The target was a DUF4160 domain-containing protein from Clostridia, and the sequence used may represent only one domain of it.

Target sequence: MPTICEFLGYKVYMFYQDHSPPHIHVIGKGFRAALSIPEGKLLAGTLPRRVQGVAKMWVRQEATALMQNWLRAEAGEVLQQVKPPEGW

The starting binder, a nanobody (VHH): DVQLVESGGGLVQAGGSLRLSCAASGFTFNIRLMYWGRQAPGKGREWVSGISSDGSRTYYASSVKGRFTISRDNAKNTLYLQMNNLKPEDTALYYCATTKYLDSSYRSADTYWGQGTQVTVSS

The target's site combined loop residues, including His19, Pro21, Pro38 and Leu43, with a helical surface from Arg60 to Ala75. The nanobody's framework met the helices through Arg45, Trp47 and Tyr60, while CDR1 and CDR2 reached target Pro38 and CDR3 gathered around target Pro21. Numbering is sequential along each chain and follows no antibody scheme. All structures and binding changes were computed, and none was confirmed by measurement.

## Step 1: Y101F/S105A/A109D

In CDR3, Tyr101 and Ala109 rested on target Pro21, Ala109 shared a backbone hydrogen bond with target His19, and Ser105 grazed target Leu43. Compared with the starting design, the variant was predicted to bind worse. It could not be placed reliably on the target, and no single replacement could be blamed.

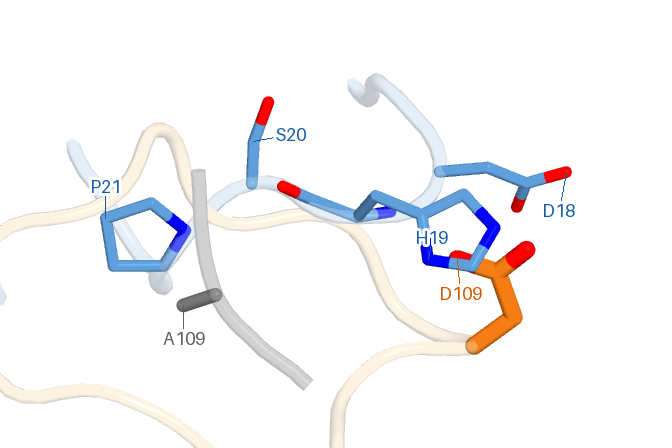
A109D overlaid on the earlier pose near target His19, Ser20 and Pro21, with the old side chain gray, the new one orange and target residues blue. Each close-up shows one of several predicted models, with close polar atoms joined by dashes; only those that persist from model to model count as bonds in the text.

## Step 2: R57Q

Arg57 in CDR2 lay against target Arg60, bringing two positive charges together. The computed effect of glutamine was reduced binding, with no dependable pose. Removing a repulsion sounds helpful, but arginine's long side chain may also have supplied useful packing in this design.

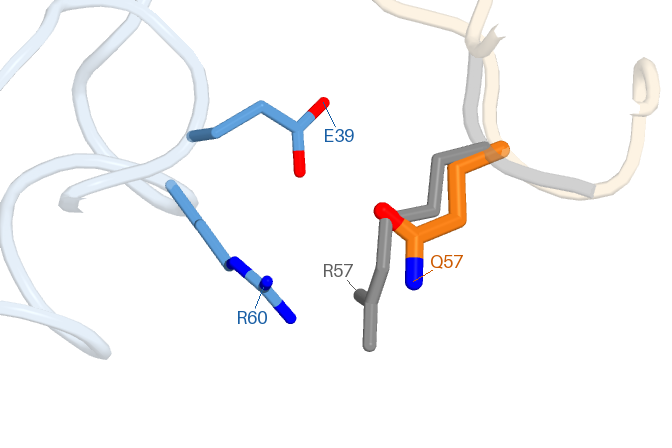
R57Q overlaid on the earlier pose, beside target Glu39 and Arg60.

## Step 3: R57D/Y106G/A109S

Binder Arg57 touched target Arg60, Tyr106 leaned on target Leu43, and Ala109 met target His19 and Pro21. Together, these replacements lowered predicted binding. The pose was uncertain; any attraction between aspartate and target Arg60 may have been outweighed by lost packing or a floppier CDR3.

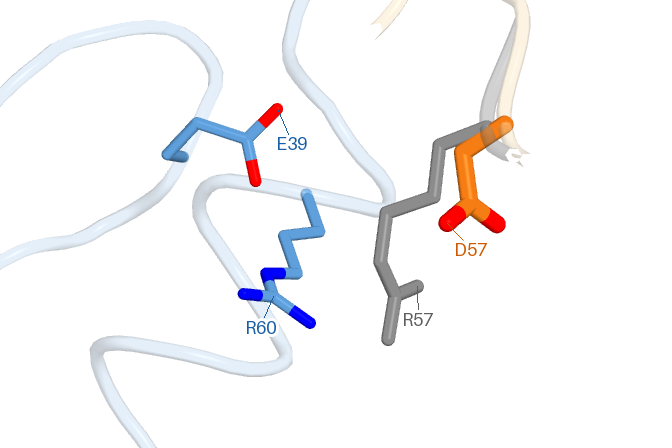
R57D overlaid on the earlier pose, beside target Glu39 and Arg60.

## Step 4: R32G/D110R

Arg32 in CDR1 had no lasting target contact, whereas Asp110 in CDR3 hydrogen-bonded to target His19. The prediction pointed to an affinity gain, and this became the best design so far. Gly32 made no steady contact either, Arg110 only brushed target His19, and binder Leu33 lost its packing against target Glu39. These contacts did not explain the gain.

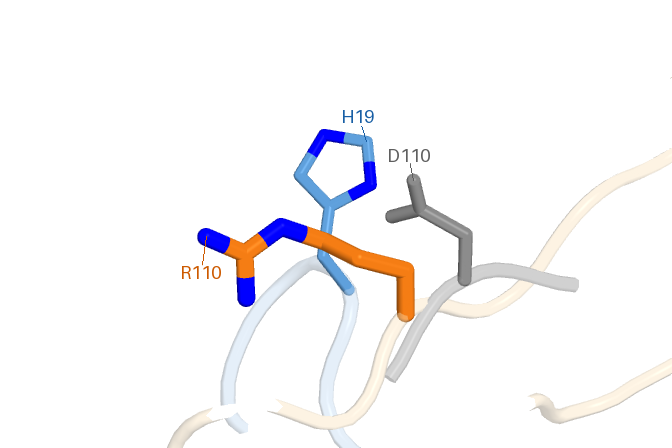
D110R beside target His19.

## Step 5: S52Y/A109Y

Ser52 in CDR2 skimmed target Glu39, and Ala109 sat against target Pro21. Next to the best design so far, the variant was expected to bind far worse. No reliable pose emerged, though a bulky ring in place of either small side chain could have crowded the interface.

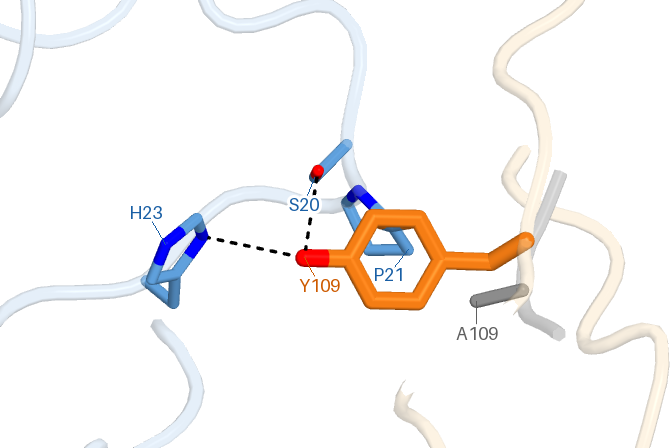
A109Y with target Ser20, Pro21 and His23.

## Step 6: Y101R/R110S

Binder Tyr101 covered target Pro21, while Arg110 lightly touched target His19. The variant's computed binding was judged worse, and its placement was unclear. Aromatic rings pack well against proline, so losing the tyrosine was a plausible cost, although that replacement was not tested alone.

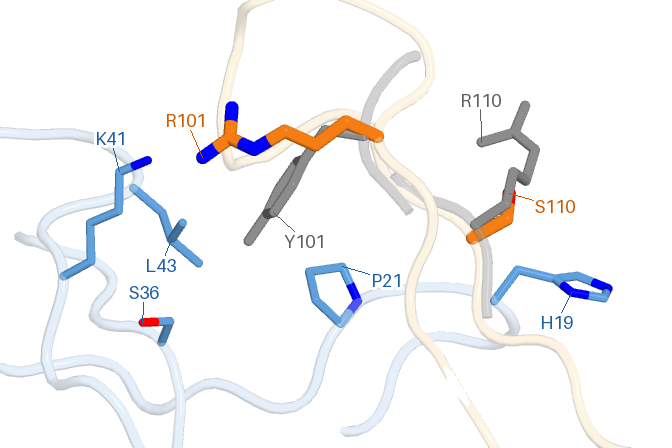
Y101R/R110S overlaid on the earlier pose, near target His19, Pro21, Lys41 and Leu43.

## Step 7: R57S

Binder Arg57 still lay alongside target Arg60. The modelled effect of serine was weaker binding, again without a trustworthy pose. As with glutamine, relieving the charge repulsion apparently did not repay what arginine offered in this setting.

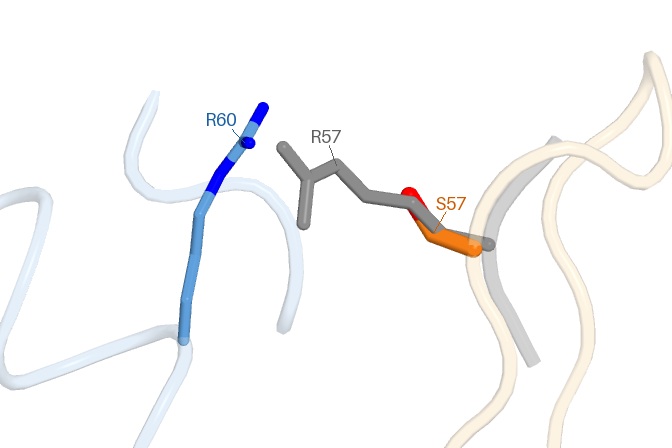
R57S beside target Arg60.

## Step 8: A109S

This replacement added a hydroxyl to binder Ala109, which nestled against target Pro21. In this binder, it reduced predicted binding. The new contacts could not be established, so a cost for putting a polar group beside proline remained a guess.

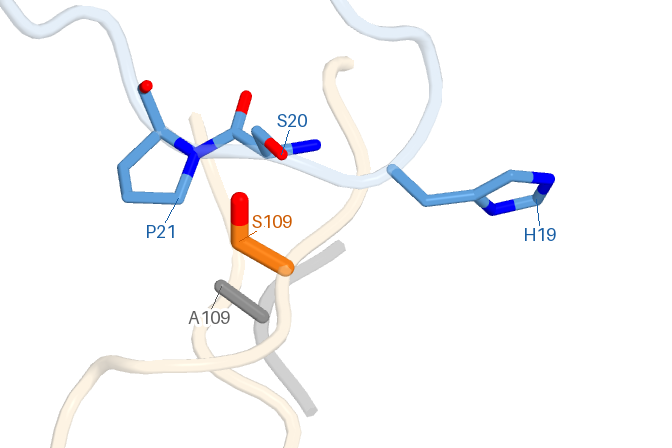
A109S with target His19, Ser20 and Pro21.

## Step 9: L33P/Y59H/T99V

Each CDR changed: Leu33 had touched target Pro38, Tyr59 target Pro38 and Ala63, and Thr99 target Pro21. The calculation signalled a large affinity loss and gave no convincing pose. Disturbing two partners of target Pro38 at once may have undermined that hydrophobic patch, and proline could also have distorted CDR1.

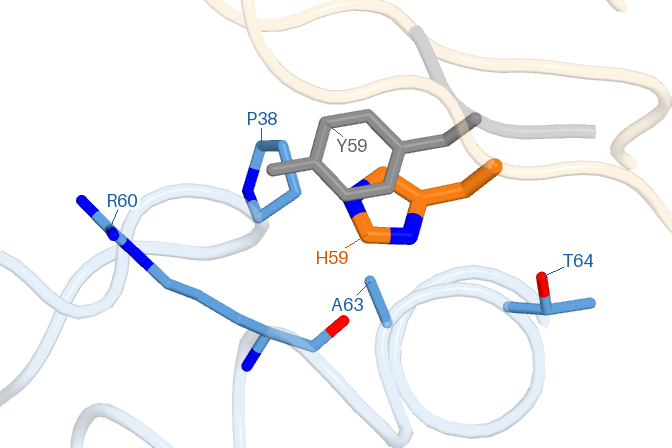
Y59H with target Pro38, Arg60, Ala63 and Thr64.

## Step 10: S52K/R57Q/T99I

Binder Ser52 grazed target Glu39, Arg57 lay against target Arg60, and Thr99 met target Pro21. The variant was predicted to bind far better than the best design so far, and took its place.

Ile99 now packed against target Pro22, and binder Tyr106 gained contact with target Lys41. Lys52 only brushed target Glu39, while Gln57 had no stable partner. Better hydrophobic packing, attraction toward the glutamate and relief of repulsion could each have contributed. R57Q alone had fared worse, so its effect either depended on context or was outweighed here.

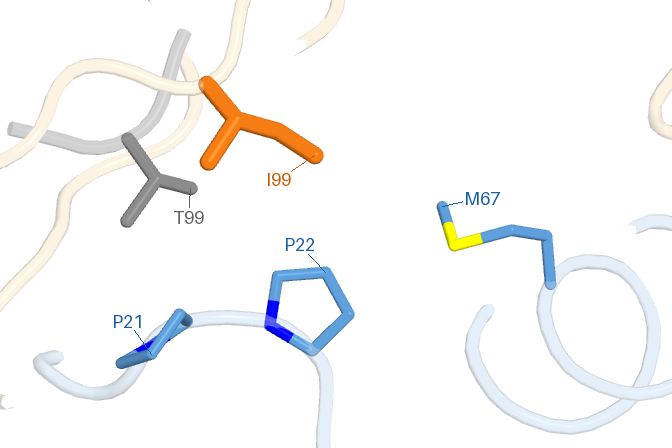
T99I with target Pro21, Pro22 and Met67.

## Step 11: G55S

Gly55 in CDR2 had no persistent contact with the target. The variant's predicted binding was judged about equivalent, and the replacement was not kept. Ser55 likewise found no partner, which probably explained the indifference.

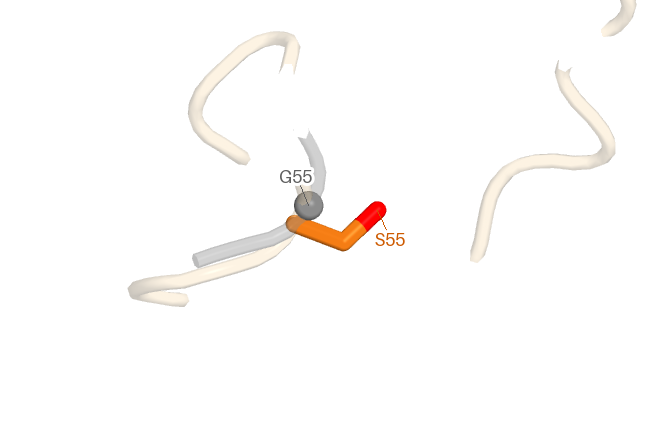
G55S, with no target residue near enough to draw.

## Step 12: L33Y/Y59I/Y101N

By now, binder Leu33 touched target Pro38 and Met67; Tyr59 still met target Pro38 and Ala63, and Tyr101 target Pro21. The computed effect was sharply reduced binding, with no settled pose. Reshaping these packing side chains together probably spoiled the fit, but their shares could not be separated.

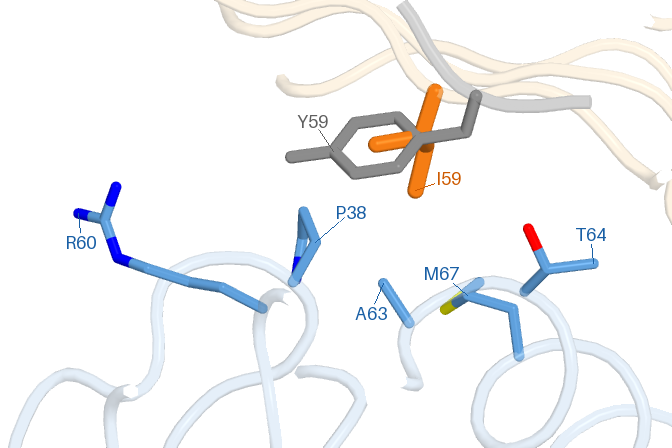
Y59I with target Pro38, Arg60, Ala63, Thr64 and Met67.

## Step 13: G32S/K52S/R107L

Binder Gly32 had no steady partner, Lys52 skimmed target Glu39, and Arg107 in CDR3 lightly touched target His19, Ser20, Pro21 and Leu43. The replacements greatly weakened predicted binding.

Neither serine held a target contact. Leu107 packed against target Leu43 and Ala44, and binder Ala109 gained a backbone hydrogen bond with target Ser20. However, binder Leu33 lost its packing against target Met67, as did Trp47 against target Gln68 and Leu71. The new loop contacts may have come at the expense of the helical surface.

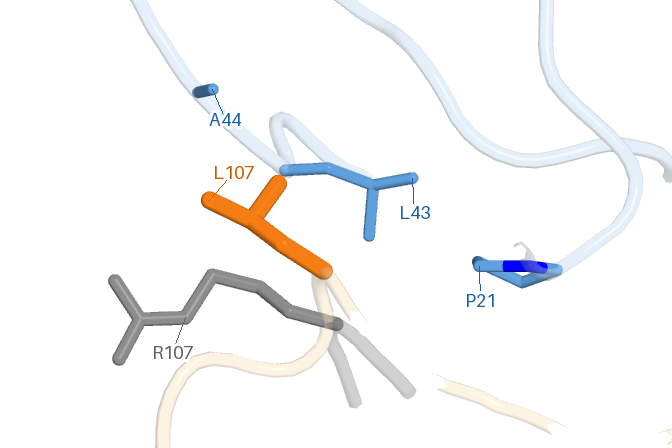
R107L with target Pro21, Leu43 and Ala44.

## Step 14: Y59H

Tyr59 in CDR2 bridged target Pro38 and Ala63. For this lone replacement, the prediction indicated a large affinity loss. His59 touched the same residues, so the partners alone did not explain it. The smaller, more polar ring probably suited this nonpolar patch less well.

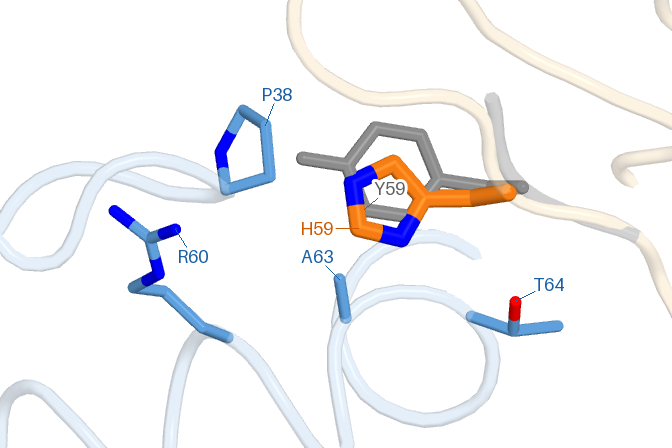
Y59H with target Pro38, Arg60, Ala63 and Thr64.

## Step 15: S108H/A109S

Binder Ser108 grazed target His19 and Pro21, while Ala109 shared a backbone hydrogen bond with the former and rested on the latter. Next to the best design so far, the variant was expected to bind about equally well, and it was not carried forward.

His108 remained peripheral. Ser109 kept alanine's contacts and added a hydrogen bond to the backbone of target Ser20, but binder Tyr106 lost its packing against target Lys41, perhaps cancelling the benefit. Given step 8, tolerance of serine here seemed to depend on the surrounding sequence.

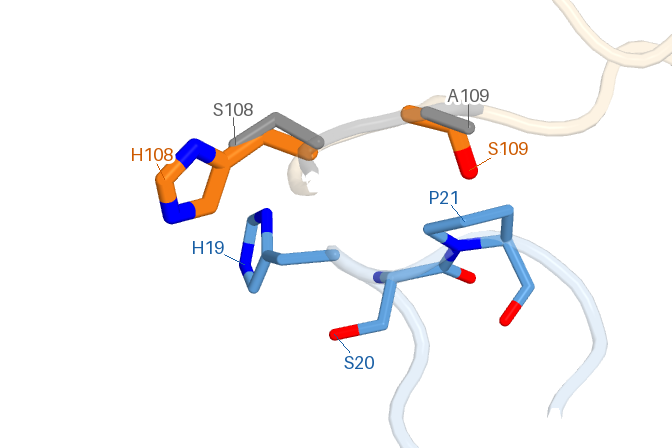
S108H/A109S with target His19, Ser20 and Pro21.

## Step 16: M34S

Met34 in CDR1 made no sustained target contact. The variant's computed binding was judged better, and the replacement was kept. Ser34 made no such contact either, and binder Trp47 lost its packing against target Gln68. The contacts offered no explanation, though an indirect effect on CDR1's shape was possible.

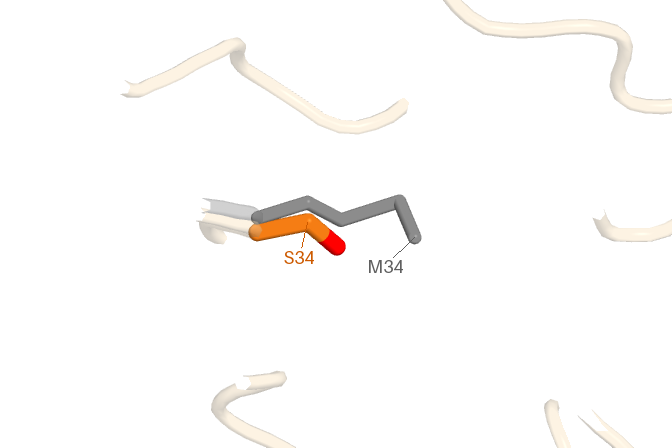
M34S, with no target residue near enough to draw.

## The final design and what the target favored

The best design overall carried R32G/M34S/S52K/R57Q/T99I/D110R. It was predicted to bind far better than the start, with moderate confidence in the modelled interface.

Final sequence: DVQLVESGGGLVQAGGSLRLSCAASGFTFNIGLSYWGRQAPGKGREWVSGIKSDGSQTYYASSVKGRFTISRDNAKNTLYLQMNNLKPEDTALYYCATIKYLDSSYRSARTYWGQGTQVTVSS

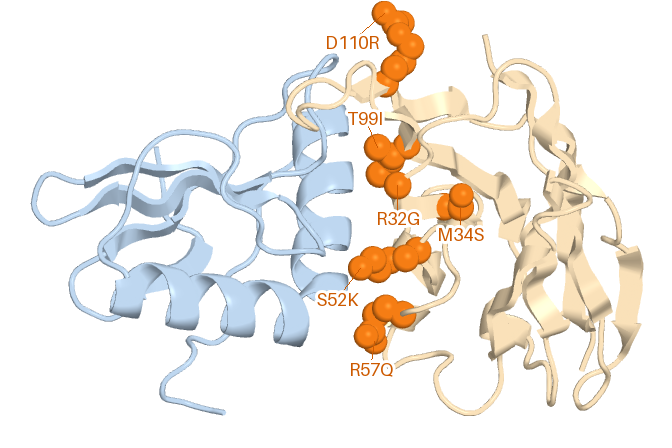
The final complex, with the target pale blue, the binder pale orange and side chains differing from the start as orange spheres.

On the target's helices, the models relied on framework residues that were never varied. Binder Trp47 packed against target Thr64, Met67 and Leu71, Arg45 formed a salt bridge with target Glu74, and backbone hydrogen bonds reached target Thr64 and Gln68. Nearby, binder Tyr35 met target Met67, and Leu33 spanned target Met67 and Pro38. The clearest predicted preference was for tyrosine over histidine at binder position 59, against target Pro38 and Ala63.

At target Pro21 and Pro22, the predictions favored a CDR3 with hydrophobic Ile99, aromatic Tyr101 and small Ala109, whose backbone paired with target His19. Binder Arg107 added a hydrogen bond to the backbone of target Leu43. Of these binder positions, only 109 was tested alone.

The predictions favored keeping Lys52, Gln57 and Ile99 as a set, along with Ser34 and the Gly32 and Arg110 pair. They disfavored replacing Arg57 by itself, combinations that put a bulky or charged residue at 109 or disturbed Leu33 and Tyr101, and gaining loop contacts while giving up packing on the helices.